# Ranking nanobody variants against integrase

The starting design was a 118-residue nanobody with all three binding loops resting on helices and loops of integrase.

The target, possibly a single domain of the protein: MNGKKTISFEQFLTINSNLVSISDTWADLWALIFHTGLSAGRLLSIRYDDIDGDLILIRKQGHLKELRVKSTPPVEAMIARRRERYPEDVYLFQSHSNRVKYQRRPVTIIAFNAALRRAARSLPDVNVSSSSARNIPD

The starting nanobody: ELQLVESGGGLVQAGGSLTVSCAASGKTISIYSMGWSRQAPGKERELVAVIYFDDITEYADTVKGRFTISRDNAKNTLYLQMNSLKPEDTAMYYCAAQRRITQEFQYWGQGTQVTVSG

Backbone model:
């Protein structure tokens, strides 16, 4: 393992704290990747219509089959907070960029990776991406 | 590699209190969601409390308001404070850990017996 892509749990928490300052959407996505172990690409497809009580449907994507994920109190709290803050959103992680106006699209992995690089700028020799939260060594 | 060892079980009278502990070694518990399960003779195992990495907690209805899960990451130890104990709380209490909410608990201790008389 060539340690640049691997981050520690302490570094994960530092990046999360820095992301809160940039956007709650990025911080929530980062935390959910950690919680579920699912890729950003799969999580970005979640619509509020996919959430029924404590059950989240993760739609199939290419050869990746459909998953059903039982949300937990921290995930439920995040969902409730996002619904309150963004009551007209269709996607759980919806973009509010002026470029997309009324198109109702999720945020992009490209934008997320850019935010991650900003959030990690104070960390030496860390090459962070959306996958970094999936691969934290214990 | 994560190893979990429970302690603090014993005999207690109904209405009493008891704290059980789970000492972890091999890995730090801070990254895990941790839980307590119990199993009485002839019964199915029941998850009674969970604490997530961000310290949000969840309890079974049968223990809510009476039991408190907590952890001390510096001591690498999980706790279950049990108050207002009832004879039906008599069980072997197991510590457990999981990495992801999409996975079952993977690491289990050997248990500590709690017996509530009375």
């Amino acid at each position: 393992m060539n340690g640049k892509k691997t981050i520690s749990f302490e570094q994960f928490l530092t990046i999360n704290s820095n992301l809160v300052s940039i956007s709650d959407t990025w911080a929530d996505l980062w935390a959910l990747i950690f919680h579920t172990g699912l890729s950003a690409g799969r999580l970005l497809s979640i619509r509020y219509d996919d959430i029924d009580g404590d059950l989240i449907l993760i739609r199939k994507q290419g050869h990746l089959k459909e998953l059903r994920v039982k949300s937990t109190p921290p995930v439920e709290a995040m969902i409730a907070r996002r619904r309150e803050r963004y009551p007209e959103d269709v996607y759980l992680f919806q973009s509010h960029s002026n470029r997309v106006k009324y198109q109702r699209r999720p945020v992009t992995i490209i934008a997320f990776n850019a935010a991650l690089r900003r959030a990690a700028r104070s960390l030496p020799d860390v090459n962070v991406s959306s996958s970094s939260a999936r691969n934290i060594p214990d | 590699e994560l190893q979990l060892v429970e302690s603090g079980g014993g005999l207690v009278q109904a209405g009493g209190s008891l704290t059980v502990s789970c000492a972890a070694s091999g890995k730090t518990i801070s990254i895990y969601s941790m839980g307590w399960s119990r199993q009485a003779p002839g019964k199915e195992r029941e998850l009674v409390a969970v604490i997530y990495f961000d310290d949000i907690t969840e309890y079974a209805d049968t223990v809510k308001g009476r039991f408190t899960i907590s952890r001390d990451n510096a001591k690498n130890t999980l706790y279950l404070q049990m108050n207002s104990l009832k004879p039906e709380d008599t069980a072997m209490y197991y510590c457990a850990a999981q990495r992801r909410i999409t996975q079952e608990f993977q690491y289990w201790g050997q248990g500590t017996q709690v017996t509530v008389s009375g």

Numbering runs sequentially along each chain and follows no antibody scheme. Every structure and outcome here is a computed prediction, untested by experiment.

In CDR1, S30 and I31 leaned on the target's F9, while K27 and Y32 engaged its terminal D138. In CDR2, F53 met the target's F9, F34 and H35, and Y52, I56 and E58 covered its T72–P74 stretch. CDR3, from R99 to T102, lay across the target's F34–G37 segment and reached its V69 and C-terminal tail.

Each mutant was made from, and ranked against, the best design up to that point, which I call the working design.

## E58S

I'd call E58S a big predicted winner for binding integrase. This CDR2 position touched the target's P73 both before and after, so the contacts alone don't explain the gain. Serine may have avoided the cost of holding a charge beside a nonpolar proline ring. The mutant became the working design.

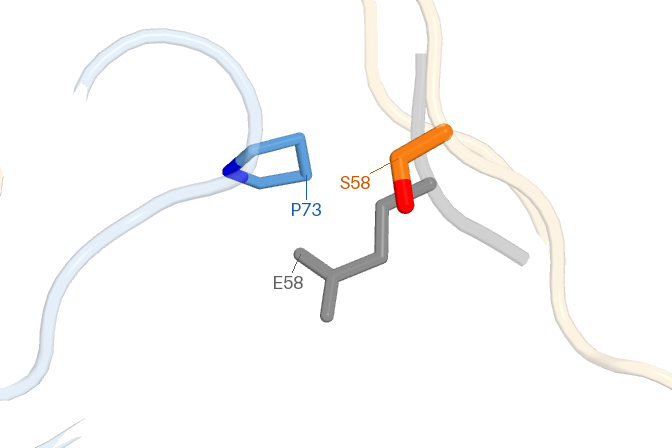
E58S beside the target's P73, with the old side chain gray, the new one orange and the target blue. The close-ups each come from a single predicted structure, whose polar contacts are dashed; the discussion ignores those that don't recur across predictions.

## R100T and T102R

Flag on R100T with T102R: a large predicted affinity loss. In CDR3, threonine gave up R100's hydrogen bonds to the target backbone at F34 and R134, along with its contact with G37. R102 kept the backbone bond to the target's T36 and also reached L38. The lost bonds are a plausible cause, but the edits were not separated. Neither was kept.

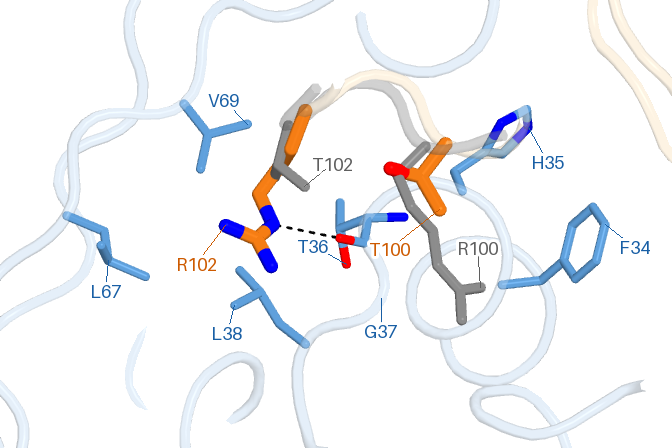
R100T and T102R with the target's F34–L38 segment and V69.

## Y52V

With Y52V in this binder, predicted binding stayed about level. The CDR2 tyrosine had covered the target's T72, P73 and P74, whereas valine touched H35 and P74. The binder's V50 and S58 replaced I56 against P74, and its F53 reached the target's A31, which may have compensated for the missing ring. The working design kept Y52.

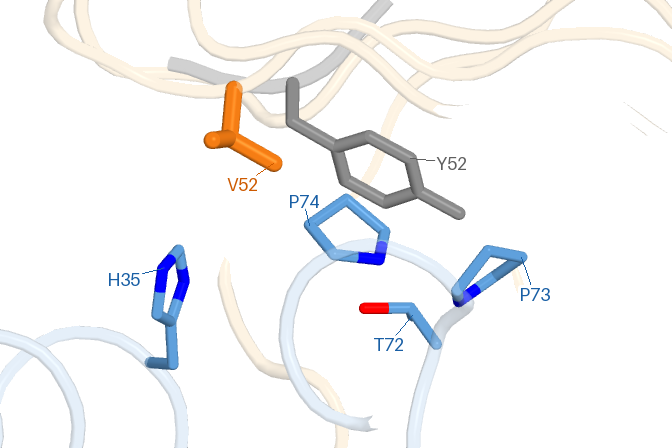
Y52V among the target's H35, T72, P73 and P74.

## R100Y

The short version for R100Y: better predicted binding. Tyrosine kept the hydrogen bond to the target's R134 backbone, lost the one to F34, and lay along F34, H35, T36 and G37. A broad ring probably covered this helix end better than a flexible arginine. Elsewhere, the binder's T102 gained the target's L38, and its I31 left the target's I136. Y100 joined S58 in the working design.

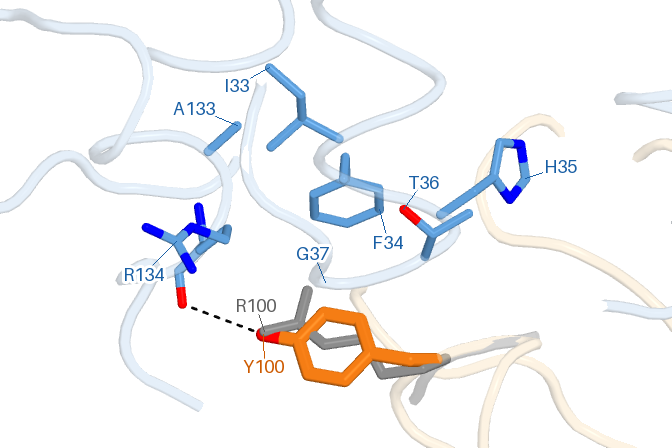
R100Y with the target's I33–G37 segment, A133 and R134.

## I101L

I'd call I101L a predicted loser for binding. This CDR3 residue kept its backbone hydrogen bond with the target's H35, but leucine no longer reached T36 or V69, and the binder's Y100 slipped off H35. The two side chains are isomers, so isoleucine's branch near the backbone seems to have been the better fit. I101 stayed.

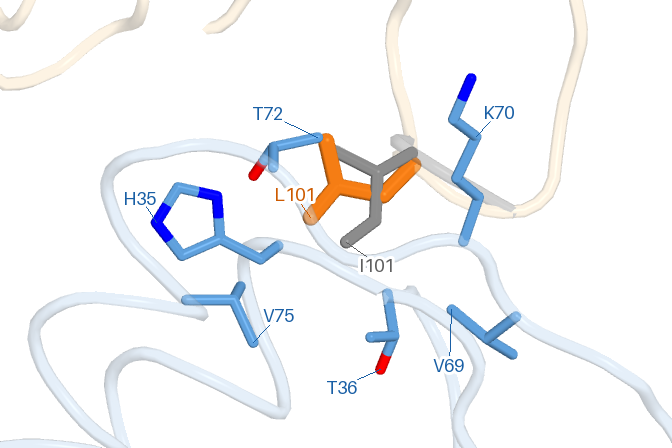
I101L with target residues including H35, T36, V69 and T72.

## I31F

Flag on I31F: a steep drop in modelled affinity. Phenylalanine touched the target's F9, F34 and D138 just as isoleucine had, although its CDR1 neighbor Y32 stopped resting against D138. The larger ring may have crowded a space already bordered by the target's aromatic side chains. The edit was dropped.

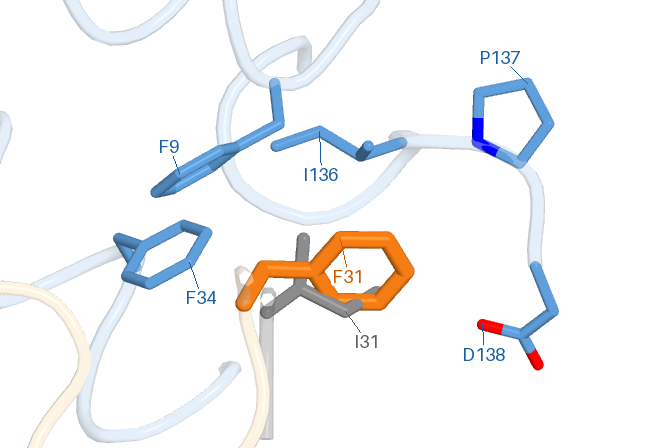
I31F near the target's F9, F34 and I136–D138.

## Y52D

When Y52D went into the binder, computed binding fell sharply. Aspartate touched the target's H35 and P74 but left T72 and P73. At the target's F34, the binder's R99 gained a backbone hydrogen bond while Y100 lost contact. Valine had reached the same residues as aspartate without penalty, which suggests that a partly buried charge was costly. Y52 remained.

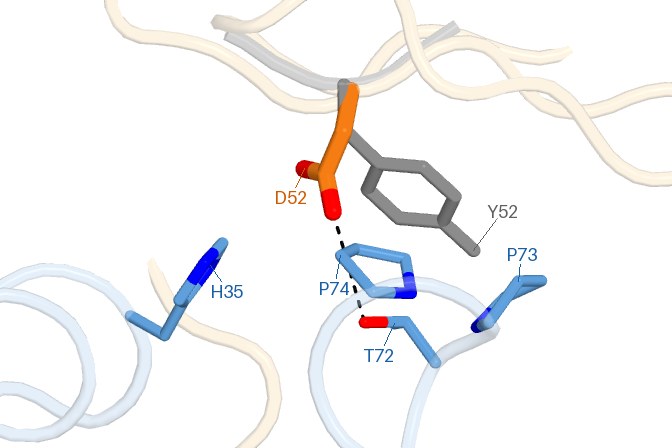
Y52D beside the target's H35 and T72–P74.

## K27H and T102S

The short version for K27H with T102S: much worse predicted binding. Histidine traded lysine's salt bridge to the target's D138 for a hydrogen bond, and the binder's I31 and Y32 lost their hold on D138. Serine kept the bond to the target's T36 backbone but, lacking threonine's methyl group, no longer nestled against T36 or L38. Either edit could have been responsible, and both were discarded.

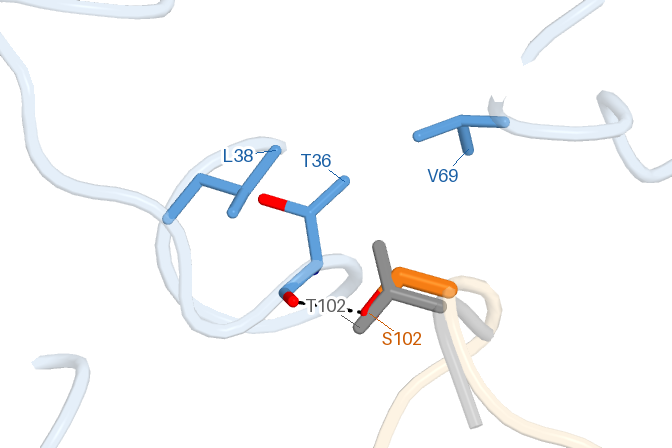
T102S with the target's T36, L38 and V69.

## F53H

I'd put F53H among the predicted losers. In the working design, this CDR2 phenylalanine sat in a largely hydrophobic patch formed by the target's F9, F12, L13, F34 and H35. Histidine added a hydrogen bond to H35 but let go of F9, F12 and L13. The polar contact apparently did not repay the lost burial, and the edit was set aside.

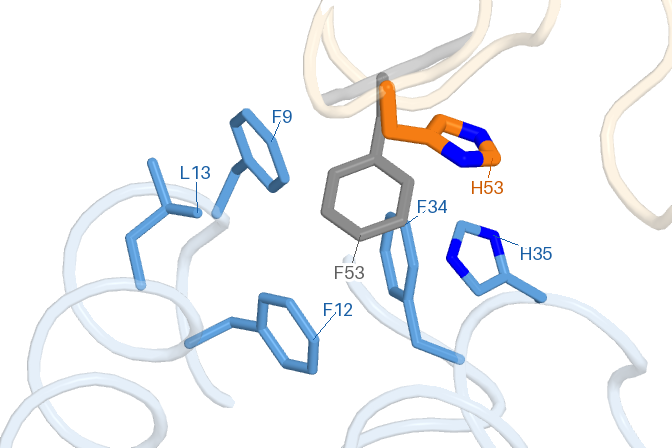
F53H among the target's F9, F12, L13, F34 and H35.

## R99S

Flag on R99S: a large expected loss of affinity. In this working design's model, the CDR3 arginine only grazed the target's F34, H35, A133 and I136, and the mutant could not be placed reliably, so the contacts explain little. R99 had formed a salt bridge with the target's D138 in the starting model, hinting that its reach and charge mattered. It was retained.

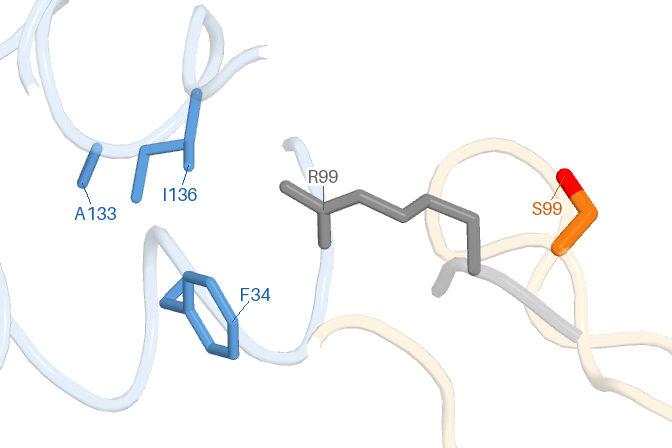
R99S laid onto the earlier design's pose, near the target's F34, A133 and I136.

## Y100D

With Y100D, predicted binding went far down. Tyrosine had covered the target's F34–G37 segment and bonded to the R134 backbone, while the mutant gave no trustworthy binding geometry. Aspartate offers little surface and normally cannot donate a hydrogen bond, so it was probably a poor partner for the backbone carbonyls at a helix end. Y100 stayed.

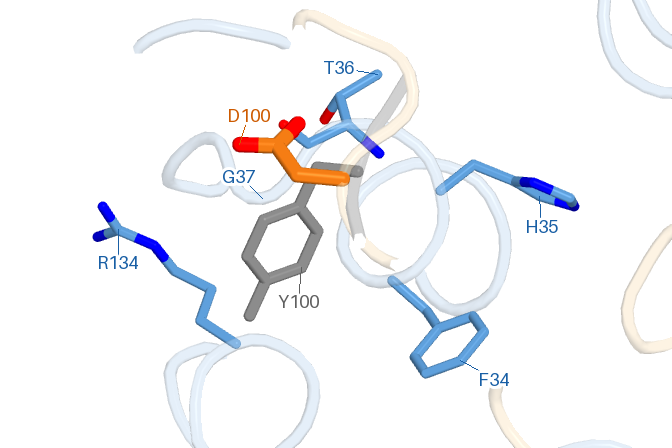
Y100D with the target's F34–G37 segment and R134.

## Y52S

The short version for Y52S: much weaker modelled binding. Serine held on to the target's P74 but lost T72 and P73, and the binder's Y100 came away from the target's F34. Small and polar, serine presumably supplied neither tyrosine's coverage nor the compensating fit seen with valine. The working design was unchanged.

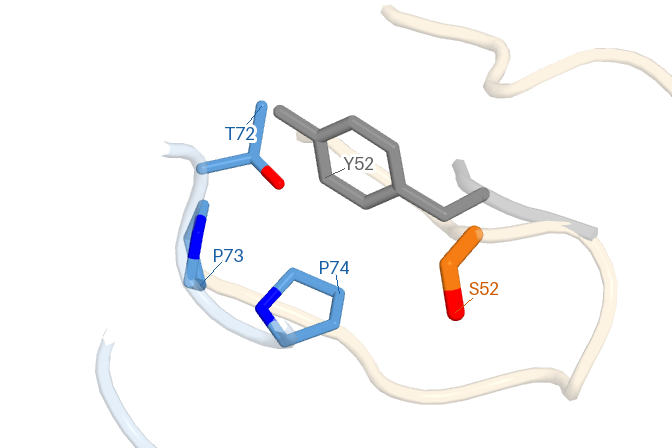
Y52S beside the target's T72, P73 and P74.

## Y32A and S58T

I'd call Y32A with S58T a heavy predicted loser. Y32 had leaned on and hydrogen-bonded to the target's D138, and S58 had touched its P73. The mutant's placement was too uncertain to read new contacts. Removing the tyrosine's ring and hydroxyl was the more drastic change, but threonine's added bulk could also have contributed. Neither edit went forward.

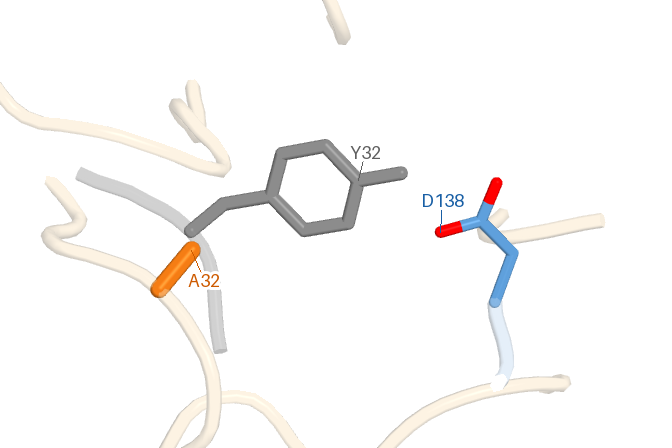
Y32A with the target's D138.

## I31V and F53Y

Flag on I31V with F53Y: a predicted affinity gain. V31 still touched the target's F9, F34 and D138, and Y53 still met its F9, F12, L13, F34 and H35. The binder's Y100 lost contact with F34, so the contacts offer no clear explanation. Trimming one side chain while enlarging another on the same patch may have improved the fit, though neither can be credited alone. Both entered the working design.

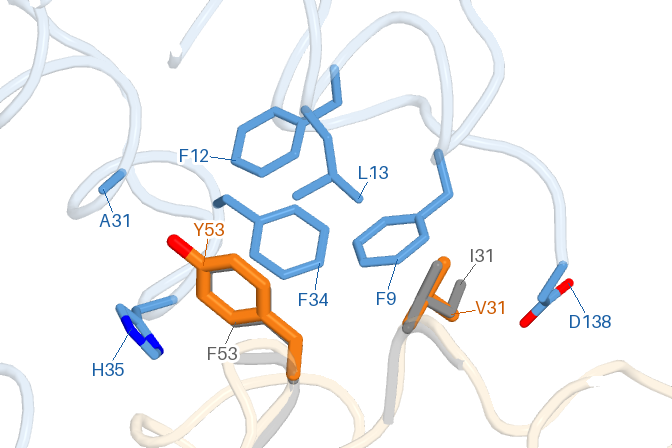
I31V and F53Y with target residues including F9, F12, L13, F34, H35 and D138.

## Y52F

Making Y52F sent predicted binding down sharply. Phenylalanine covered the target's T72, P73 and P74 just as tyrosine had, so the contacts don't account for the loss. The hydroxyl may matter when a ring occupies this site, but valine had managed without one in an earlier working design. Y52 was kept.

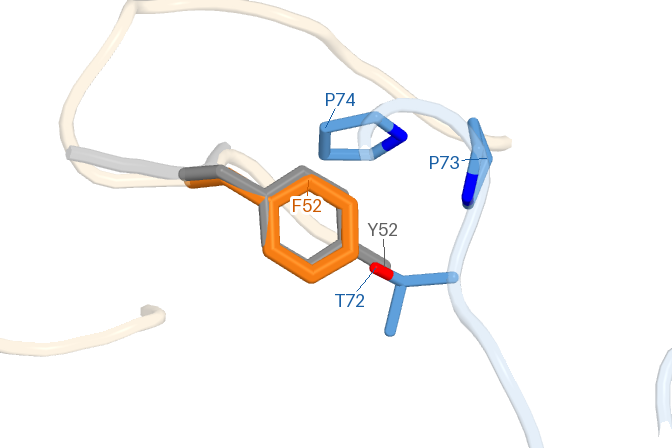
Y52F against the target's T72, P73 and P74.

## T28K

The short version for T28K: little or no change in predicted binding. This CDR1 position kept its backbone-to-backbone hydrogen bond with the target's D138 and lost threonine's additional bond to that backbone. The side chain may have mattered little, or a positive charge near the acidic terminus may have offset the loss. The working design kept T28.

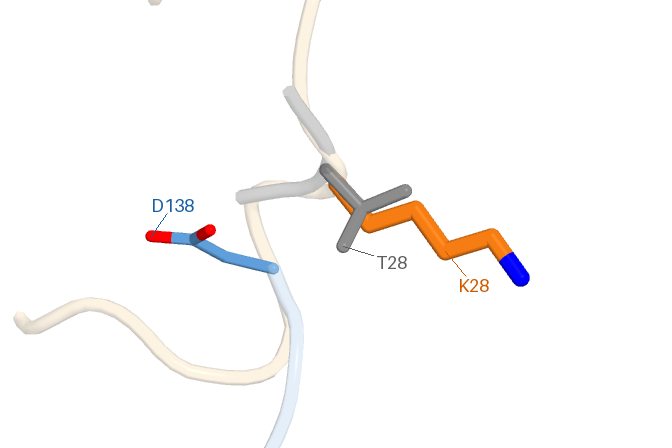
T28K beside the target's D138.

## R99P and T102V

I'd call R99P with T102V a predicted loser by a wide margin. R99 had bonded to the target's I136 backbone and paired with D138, while T102 had bonded to its T36 backbone. No dependable pose emerged for the mutant. Proline removes the charge and restricts the loop, and valine lacks threonine's hydroxyl, so either might have unsettled CDR3. Both were dropped.

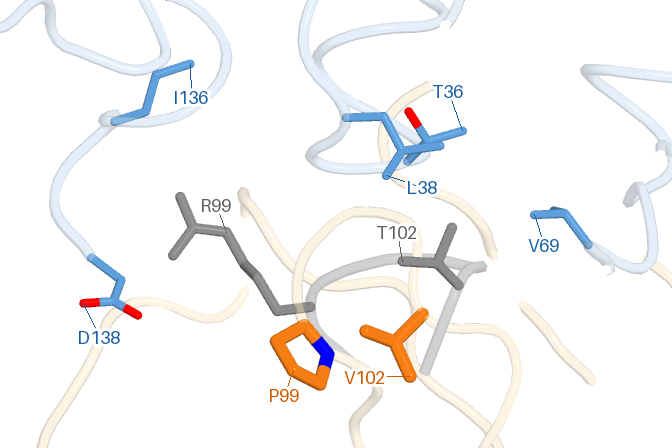
R99P and T102V laid onto the earlier design's pose, with the target's T36, L38, V69, I136 and D138.

## Y53M

Flag on Y53M: a large computed affinity loss. Methionine still reached the target's F9, F12, F34 and H35 but missed L13, and the binder's T28 lost a hydrogen bond to the target's D138 backbone. A flexible chain probably filled this aromatic patch less well than a flat, rigid ring. Y53 stayed.

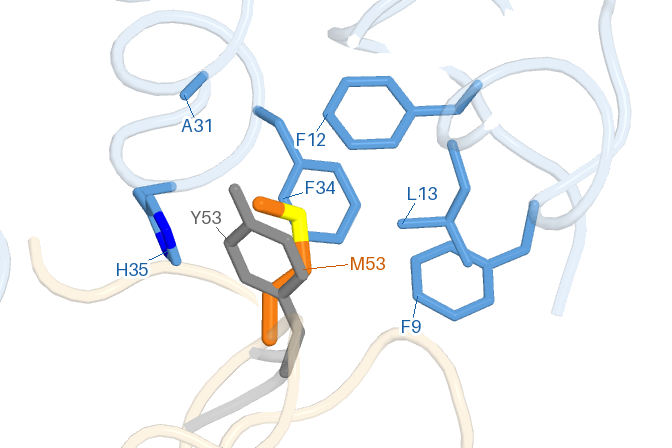
Y53M among the target's F9, F12, L13, A31, F34 and H35.

## The final design

The top-ranked variant carried I31V, F53Y, E58S and R100Y. Its predicted binding was far better than the starting design's, and its interface was modelled with confidence.

Its sequence: ELQLVESGGGLVQAGGSLTVSCAASGKTISVYSMGWSRQAPGKERELVAVIYYDDITSYADTVKGRFTISRDNAKNTLYLQMNSLKPEDTAMYYCAAQRYITQEFQYWGQGTQVTVSG

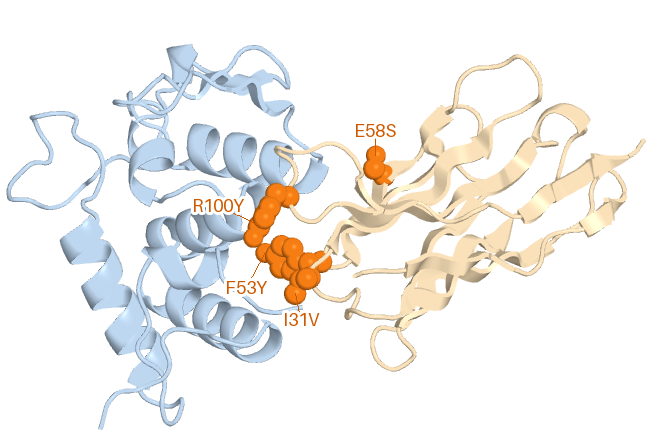
The final complex, with the target pale blue, the binder pale orange and the side chains that differ from the start as orange spheres.

## What this target wants from a binder

The predictions favor aromatic rings on either side of the target's F34 and H35. Binder position 53 suited tyrosine or phenylalanine over histidine or methionine, with the best result pairing Y53 with a compact V31. At position 100, tyrosine did best, combining broad coverage with a hydrogen bond to the target backbone. Next to it, the models preferred isoleucine to leucine at 101. T102 also remained, although it was only ever changed alongside another residue.

Around the target's acidic D138, the favored design kept positive charges and hydrogen-bond donors in K27, Y32 and R99. Only R99 among these was varied alone. Over the target's P73 and P74, the predictions favor a small, neutral serine at binder position 58 and tyrosine at 52, where valine was tolerated but phenylalanine and serine were not.

The models argue against acidic side chains at binder positions 52, 58 and 100, a bulky ring at 31, and giving up the arginine at 99.